# Editing a nanobody against a PqqD family protein

The target is a PqqD family protein from Actinomycetota: MRASSAYEIKHVRGGVAPALLADPSRVDQVEVLELESGEVVLLWDLGAADARRVVRALREELLTLEAEQFIARCRALDAQLAGGAGGLR

The starting binder is a nanobody (VHH): AVQLQASGGGFVQPGGSLRLSCAASGFTVSSYSMGWFRQAPGKEREFVSIIRVNGGNTYYADSVKGRFTISRDNSKNTVYLQMNSLRAEDTATYYCAATEGGGGFIVDAPYWGQGTQVTVSS

Predicted structure:
């Protein structure tokens, strides 16, 4: 099954202010949802720069990977974010 | 110590309503993503609903959308699940869970409460 048929990525920008007033320490919310059930499989609270980078990469991979490969990629990225200074800013 | 206490379960007829509570101690509920999960005997634990950190979105499993509502009361450090139009398939032990900042896969959430039993039967 293609990943784009199984999953959807949500990116919610942090704060209520226009982007022009964005706080550099802004925390965005990223979720991966399973389309068949509506289940949230994965959730991250990330600094805005990390969120943009992560969402861009995963959206590209959503179009090219199979569902199992996509989840394996998410697992690897989650481990990297948990271990790195780039997790929260 | 971080603790989550789920309560409010019980016996109810189909079409009835219940309100579950998840009281937290050792952390502030507004700083965590909080969720409800359920498990029927012999089945895998399944996602019900999650409320993201303060100001964030709510999400629901398709099986409960339009019937269940998750909410947060910061003054009581408590998260609620309002369950309306209950059906027999909603019978399960309901658990609340929390994950702090960074997040991750939901199955790996570090904090879980003890369950509260909901039984929907005529």
């Amino acid at each position: 099954m293609r990943a784009s048929s199984a999953y959807e990525i949500k990116h919610v920008r942090g704060g209520v202010a226009p982007a022009l007033l964005a706080d550099p320490s802004r925390v965005d919310q990223v979720e991966v949802l399973e389309l068949e059930s509506g289940e949230v499989v994965l959730l991250w609270d990330l600094g805005a720069a990390d969120a943009r980078r992560v969402v861009r990469a995963l959206r590209e991979e959503l179009l090219t990977l199979e569902a199992e490969q996509f989840i394996a990629r998410c697992r690897a990225l989650d481990a990297q974010l948990a271990g790195g200074a780039g997790g929260l800013r | 110590a971080v603790q989550l206490q789920a309560s409010g379960g019980g016996f109810v007829q189909p079409g009835g309503s219940l309100r579950l509570s998840c009281a937290a101690s050792g952390f502030t509920v507004s700083s965590y993503s909080m969720g409800w999960f359920r498990q029927a005997p012999g089945k895998e634990r399944e996602f019900v609903s999650i409320i993201r950190v303060n100001g964030g979105n709510t999400y629901y499993a398709d099986s409960v959308k339009g019937r269940f509502t998750i909410s947060r009361d910061n003054s009581k450090n408590t998260v609620y699940l309002q369950m309306n139009s209950l059906r027999a398939e909603d019978t399960a032990t309901y658990y609340c869970a929390a994950t702090e900042g960074g997040g991750g896969f939901i199955v790996d959430a570090p904090y879980w409460g003890q369950g509260t039993q909901v039984t929907v039967s005529s």

The site centers on target strands carrying Gln29, Glu31, Leu33 and the stretch from Val41 to Asp45. Beside them lie a loop containing Ser37, Glu39 and Val40, and a helical face that includes Cys74, Arg75 and Asp78. The nanobody meets this mix of hydrophobic and charged groups mainly through its CDR2 and CDR3 loops. Residues are numbered sequentially along each chain, without an antibody numbering scheme.

Nothing here is measured in a lab: the structures are predicted, and each effect is judged by how the model rates the interface. Every round is compared with the parent, meaning the best design so far.

Round 1. Gly101Glu puts an acidic side chain on a CDR3 glycine that only grazes the target's Asp45. The variant ranks worse than the parent and is dropped. The model cannot place it reliably, so its contacts are unknown. Repulsion from Asp45 is a plausible cause, as is the length of the new side chain.

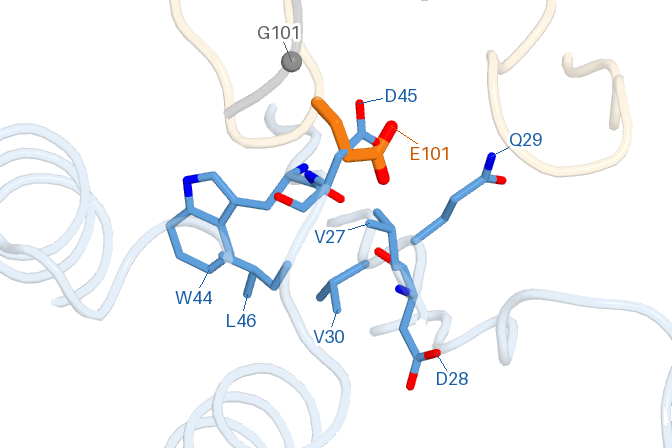
Gly101Glu is laid onto the parent's pose near target Gln29, Trp44 and Asp45, with the old side chain gray, the new one orange and target residues blue. Only one of the repeated predictions is pictured each time, with dashes for its possible hydrogen bonds; the text counts only contacts that most of the models share.

Round 2. Gly104Leu changes a CDR3 glycine whose backbone hydrogen bonds to that of target Leu43. The edit is expected to reduce affinity, and the parent stays. No dependable complex emerges, but backbone pairing requires a close approach, which a branched side chain may obstruct.

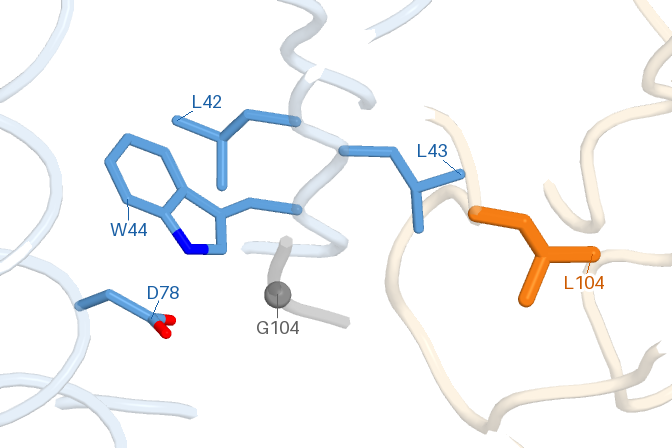
Gly104Leu is overlaid on the parent's pose beside target Leu42, Leu43, Trp44 and Asp78.

Round 3. Arg52Tyr replaces a CDR2 arginine that forms salt bridges with target Glu31 and Asp45, hydrogen bonds to the Trp44 backbone, and lies against Gln29, Glu31 and Leu43. By the model, this variant is less likely to bind, and it is set aside. Its placement is uncertain. The likely cost is the positive charge, since tyrosine cannot form either salt bridge.

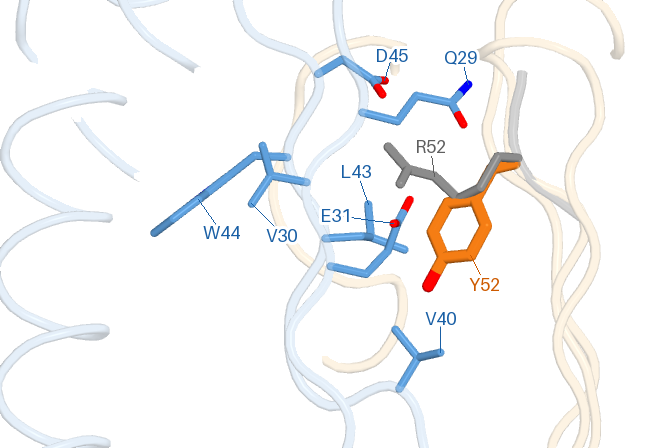
Arg52Tyr appears on the parent's pose with target Glu31, Leu43, Trp44 and Asp45.

Round 4. Tyr59Trp enlarges a CDR2 aromatic that hydrogen bonds to target Glu31 and also rests on Leu33 and Val40. The result is expected to be a weaker binder and is not kept. The predicted arrangement is too doubtful to show new contacts. Tryptophan lacks the hydroxyl, and its ring nitrogen may be poorly placed to reach Glu31.

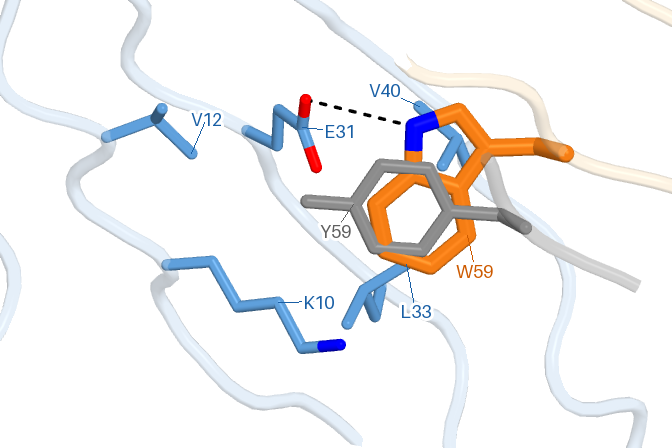
Tyr59Trp is shown with target Lys10, Glu31, Leu33 and Val40.

Round 5. Ile106Phe alters a CDR3 residue that touches target Val40, Val41 and Leu43 and pairs with Val41 backbone to backbone. This design ranks worse, leaving the parent in place. The model finds no convincing way to seat it. Perhaps the rigid ring is too large to let the two backbones meet.

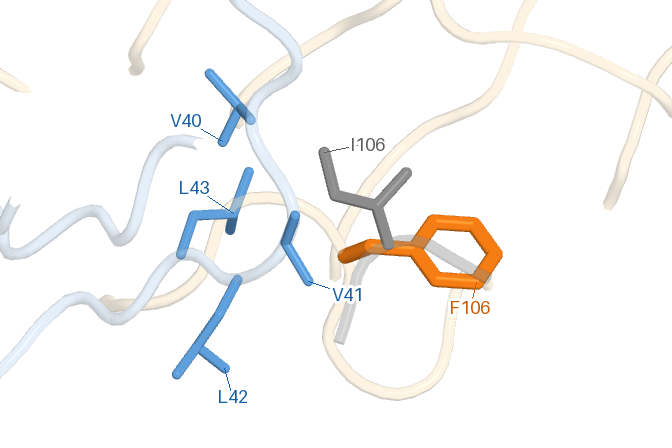
Ile106Phe is laid onto the parent's pose along target Val40 to Leu43.

Round 6. Arg52Thr puts a short polar residue in place of the arginine that bridges target Glu31 and Asp45. Affinity is expected to fall, so the edit is discarded. There is again no trustworthy structure. With both a large and a small neutral replacement faring poorly, the position probably depends on arginine's charge and reach.

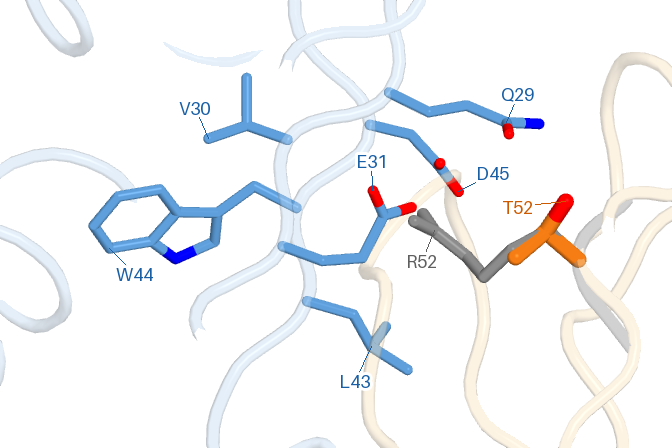
Arg52Thr is overlaid on the parent's pose near target Gln29, Glu31 and Asp45.

Round 7. Ser33Gly + Gly102Asn edits two loops. Ser33 in CDR1 sits against target Leu43, while Gly102 in CDR3 brushes Leu43, Trp44 and Asp45. The pair makes binding less likely, by the model, and is not carried forward. The complex is poorly defined, and neither edit can be singled out: the cause could be a lost Leu43 contact, an altered CDR3 shape, or both.

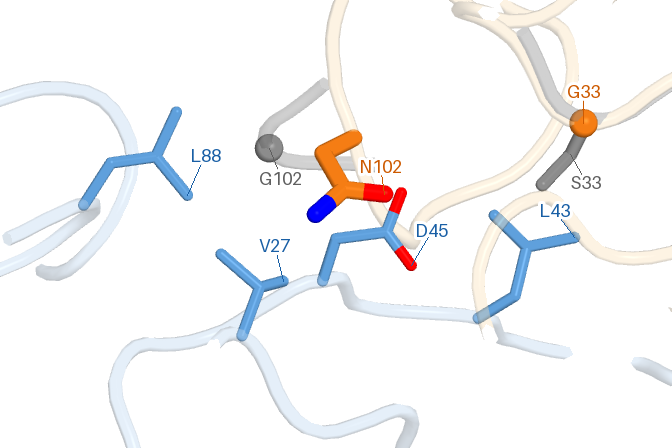
Ser33Gly + Gly102Asn appears on the parent's pose with target Val27, Leu43, Asp45 and Leu88.

Round 8. Asp108Lys reverses the charge of a CDR3 residue that forms a salt bridge with target Arg75. The variant is expected to bind more weakly and is dropped. Although the model settles on no clear pose, the chemistry suggests that an attraction to the helix has become a repulsion.

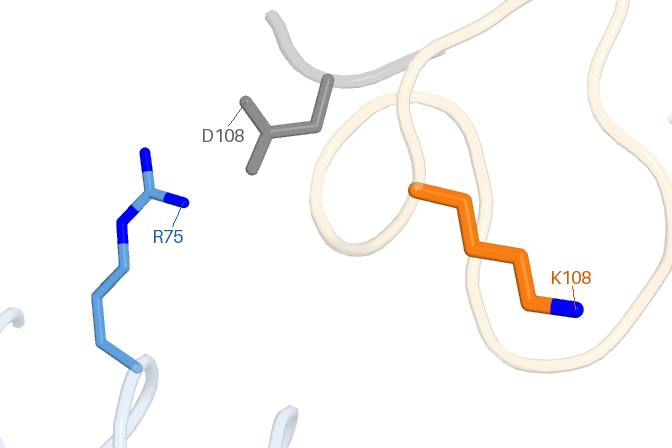
Asp108Lys is laid onto the parent's pose beside target Arg75.

Round 9. Val107Arg replaces a CDR3 valine that makes only glancing contact with target Arg75. The edit is expected to enhance affinity greatly, and this design becomes the parent. Arg107 forms a salt bridge with Glu39 in the target loop. Elsewhere, binder Ile50 loses contact with target Leu43, and binder Phe105 with target Ile71. The new charge pair seems to outweigh those losses, giving a barely used position a partner.

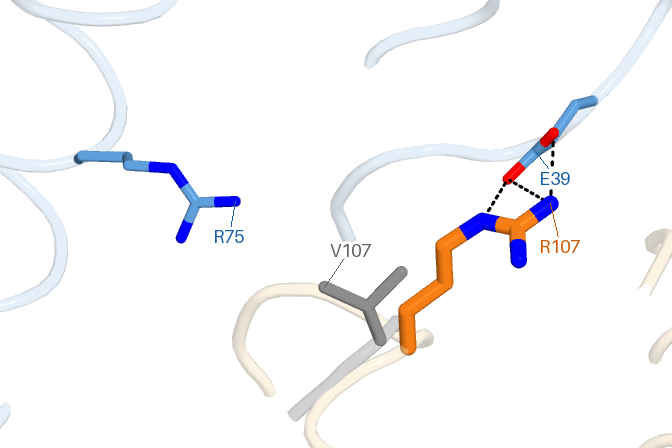
Val107Arg is shown with target Glu39 and Arg75.

Round 10. Asn54Tyr adds a ring at a CDR2 position that just reaches target Gln29. It ranks about level with the parent, which is retained. Tyr54 lies against target Val27 and Asp45, and its backbone hydrogen bonds to Gln29. These added contacts bring no evident gain, and the structure does not show why.

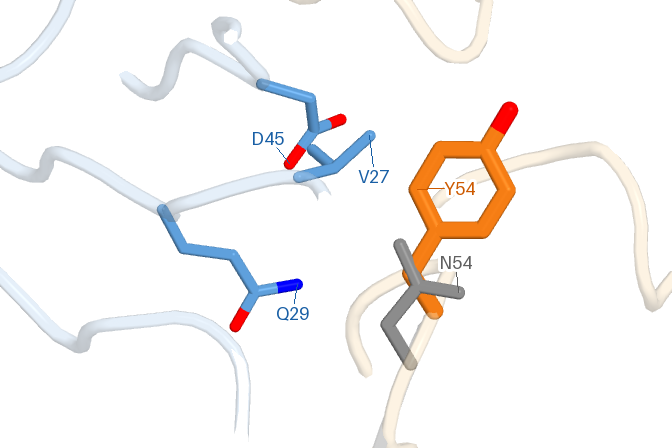
Asn54Tyr is drawn with target Val27, Gln29 and Asp45.

Round 11. Gly102Tyr + Ile106Leu makes two changes in CDR3. The glycine skims target Leu43, Trp44 and Asp45, while the isoleucine contacts Val40, Val41 and Leu43 and hydrogen bonds to the Val41 backbone. By the model, the variant is more likely to bind, and both edits are carried forward. Tyr102 nestles against target Trp44, Asp78, Leu81 and Ala82, hydrogen bonds to Asp78, and pairs its backbone with that of Asp45. Leu106 keeps the Val41 backbone bond but loses the isoleucine's packing. The tyrosine's link between strand and helix is a tempting explanation, but this round cannot divide the credit.

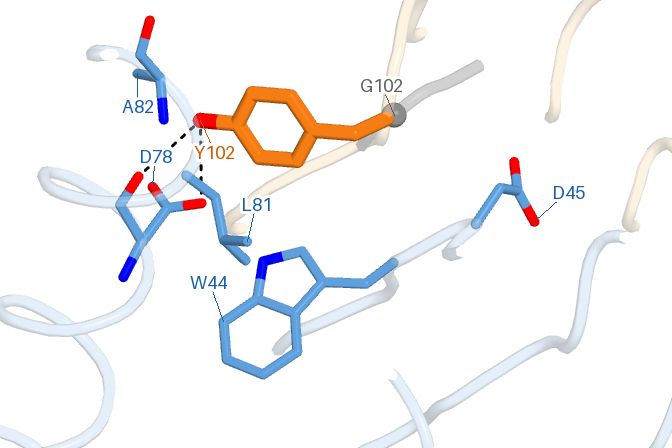
Gly102Tyr is shown among target Trp44, Asp45, Asp78, Leu81 and Ala82.

Round 12. Asn54Tyr is now made in the current parent, where the asparagine rests on target Gln29 and hydrogen bonds to it through its own backbone. Expected affinity is essentially unchanged, and Asn54 stays. The tyrosine preserves that bond while shifting its packing to target Val27 and Asp45. Two similar results suggest that this position accepts either residue without much preference.

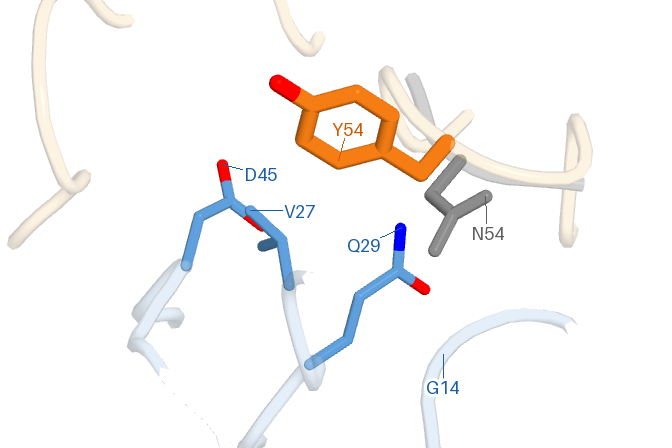
Asn54Tyr appears with target Gly14, Val27, Gln29 and Asp45.

Round 13. Gly101Ala adds a methyl group to the CDR3 glycine that grazes target Asp45. This design is expected to be a stronger binder and takes over as parent. The contacts do not explain it: Ala101 still hardly reaches Asp45, and binder Phe47 loses contact with target Val40. Alanine may restrain a flexible loop without the charge and length of the glutamate in round 1, though that edit was made in a different parent.

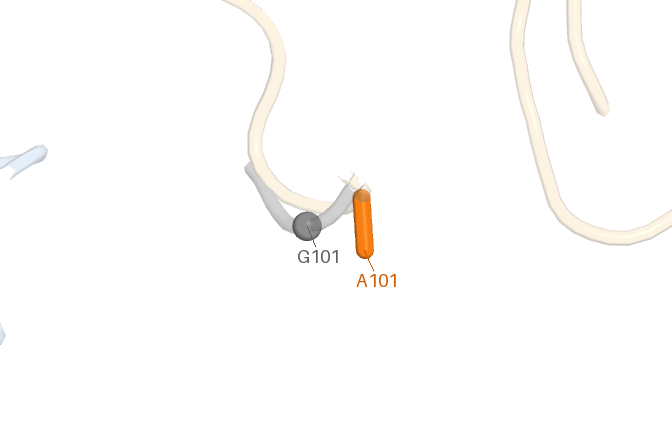
Gly101Ala is shown with no target residue close enough to be drawn.

Round 14. Phe105Trp enlarges the CDR3 ring lodged between target Val41 and Leu42 on the strand and Cys74, Arg75 and Asp78 on the helix. The variant ranks far worse and is rejected. Trp105 keeps all those neighbors and adds target Ile71, so lost contacts cannot account for the drop. The larger ring may strain the fit between strand and helix.

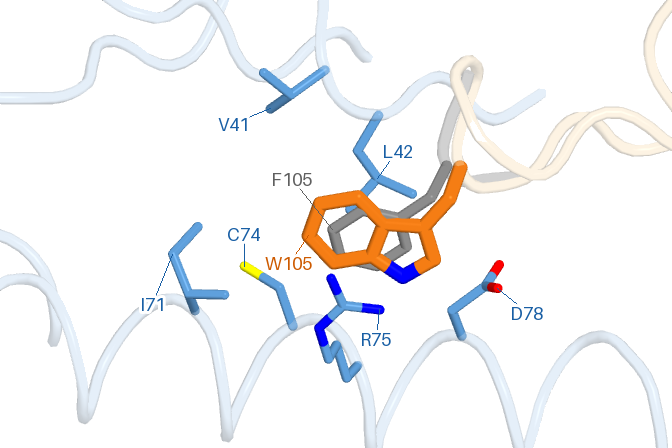
Phe105Trp is drawn with target Val41, Leu42, Ile71, Cys74, Arg75 and Asp78.

Round 15. Tyr102Gly removes the ring that touches target Trp44, Asp78, Leu81 and Ala82, along with its hydrogen bond to Asp78. The model finds the variant about as likely to bind, and the parent keeps Tyr102. Gly102 retains the backbone bond to target Asp45. Binder Phe47 regains target Val40, while target Arg89 gains a salt bridge with binder Glu100 and a hydrogen bond with the Gly103 backbone. These contacts may compensate for the ring, or Leu106 may have mattered more in round 11 than its contacts suggest. In either case, the tyrosine appears dispensable in this background.

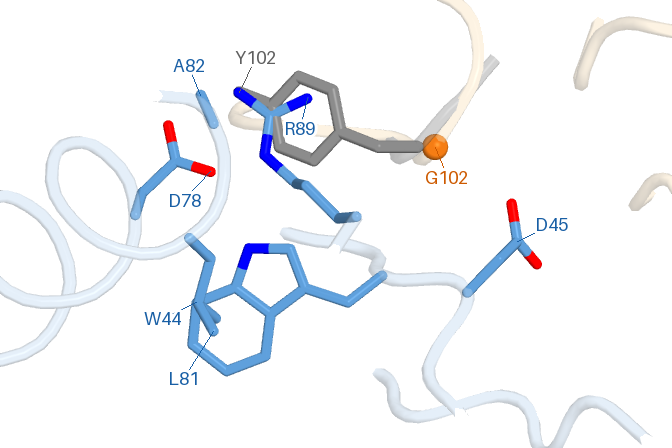
Tyr102Gly is shown with target Trp44, Asp45, Asp78, Leu81, Ala82 and Arg89.

Round 16. Ser33Tyr + Leu106Trp puts aromatics at the serine next to target Leu43 and at the leucine paired with the Val41 backbone. Together they are expected to reduce affinity sharply, and neither is kept. The model gives no reliable complex. Crowding against the strand is plausible and would agree with Ile106Phe, but either edit could be responsible.

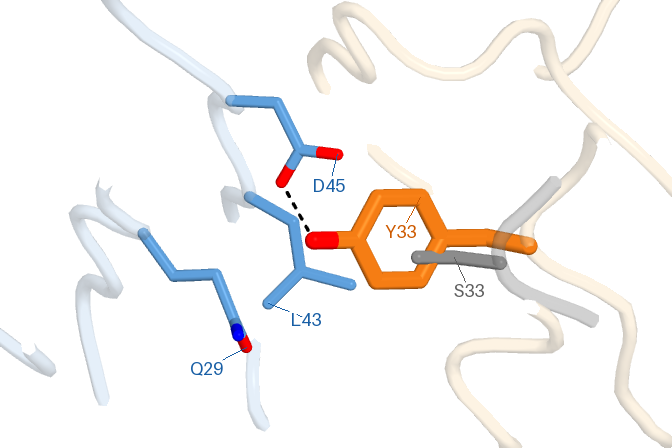
Ser33Tyr appears beside target Gln29, Leu43 and Asp45.

Round 17. Tyr59Phe removes the hydroxyl from the CDR2 tyrosine that hydrogen bonds to target Glu31 and also lies against Lys10, Leu33 and Val40. By the model, the variant is far less likely to bind, so the parent stands. Its binding geometry is unresolved. Because the ring is preserved, the lost bond to Glu31 is the likeliest cause, which also fits the tryptophan result in round 4.

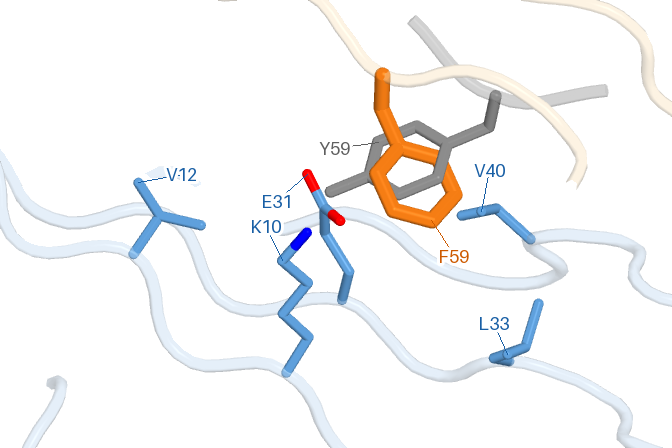
Tyr59Phe is drawn with target Lys10, Val12, Glu31, Leu33 and Val40.

The best design overall comes from round 13. It carries Gly101Ala + Gly102Tyr + Ile106Leu + Val107Arg, ranks far better than the start, and has a confidently predicted interface.

Its sequence is: AVQLQASGGGFVQPGGSLRLSCAASGFTVSSYSMGWFRQAPGKEREFVSIIRVNGGNTYYADSVKGRFTISRDNSKNTVYLQMNSLRAEDTATYYCAATEAYGGFLRDAPYWGQGTQVTVSS

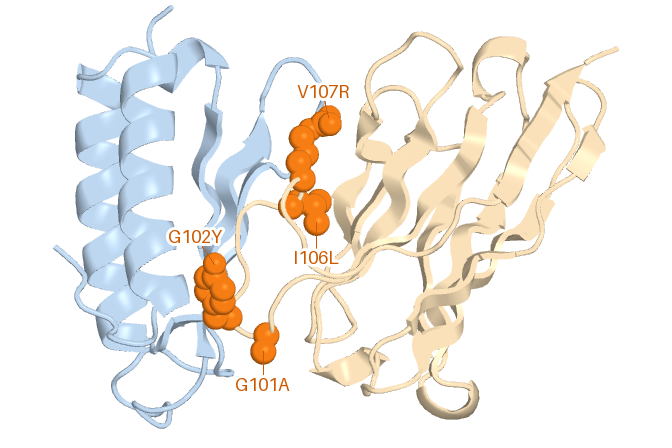
The whole final complex shows the target in pale blue and the binder in pale orange, with side chains that differ from the start as orange spheres.

Against this target, the predictions favor a binder that matches each local charge. That means arginine at binder position 52 for target Glu31 and Asp45, arginine at 107 for Glu39, and aspartate at 108 for Arg75. They also favor tyrosine at 59, with its hydroxyl available to Glu31.

Along the target strand from Val41 to Asp45, the favored CDR3 pairs backbone to backbone, with glycine at 104 and an aliphatic residue such as leucine at 106, while Phe105 sits between strand and helix. Alanine is preferred at 101. Position 102 accepts tyrosine or glycine in the final background, and 54 accepts asparagine or tyrosine. The predictions argue against neutralizing Arg52, reversing Asp108, removing the Tyr59 hydroxyl, placing glutamate at 101, or adding bulk at 104, 105 or 106, even where a larger residue touches more of the target.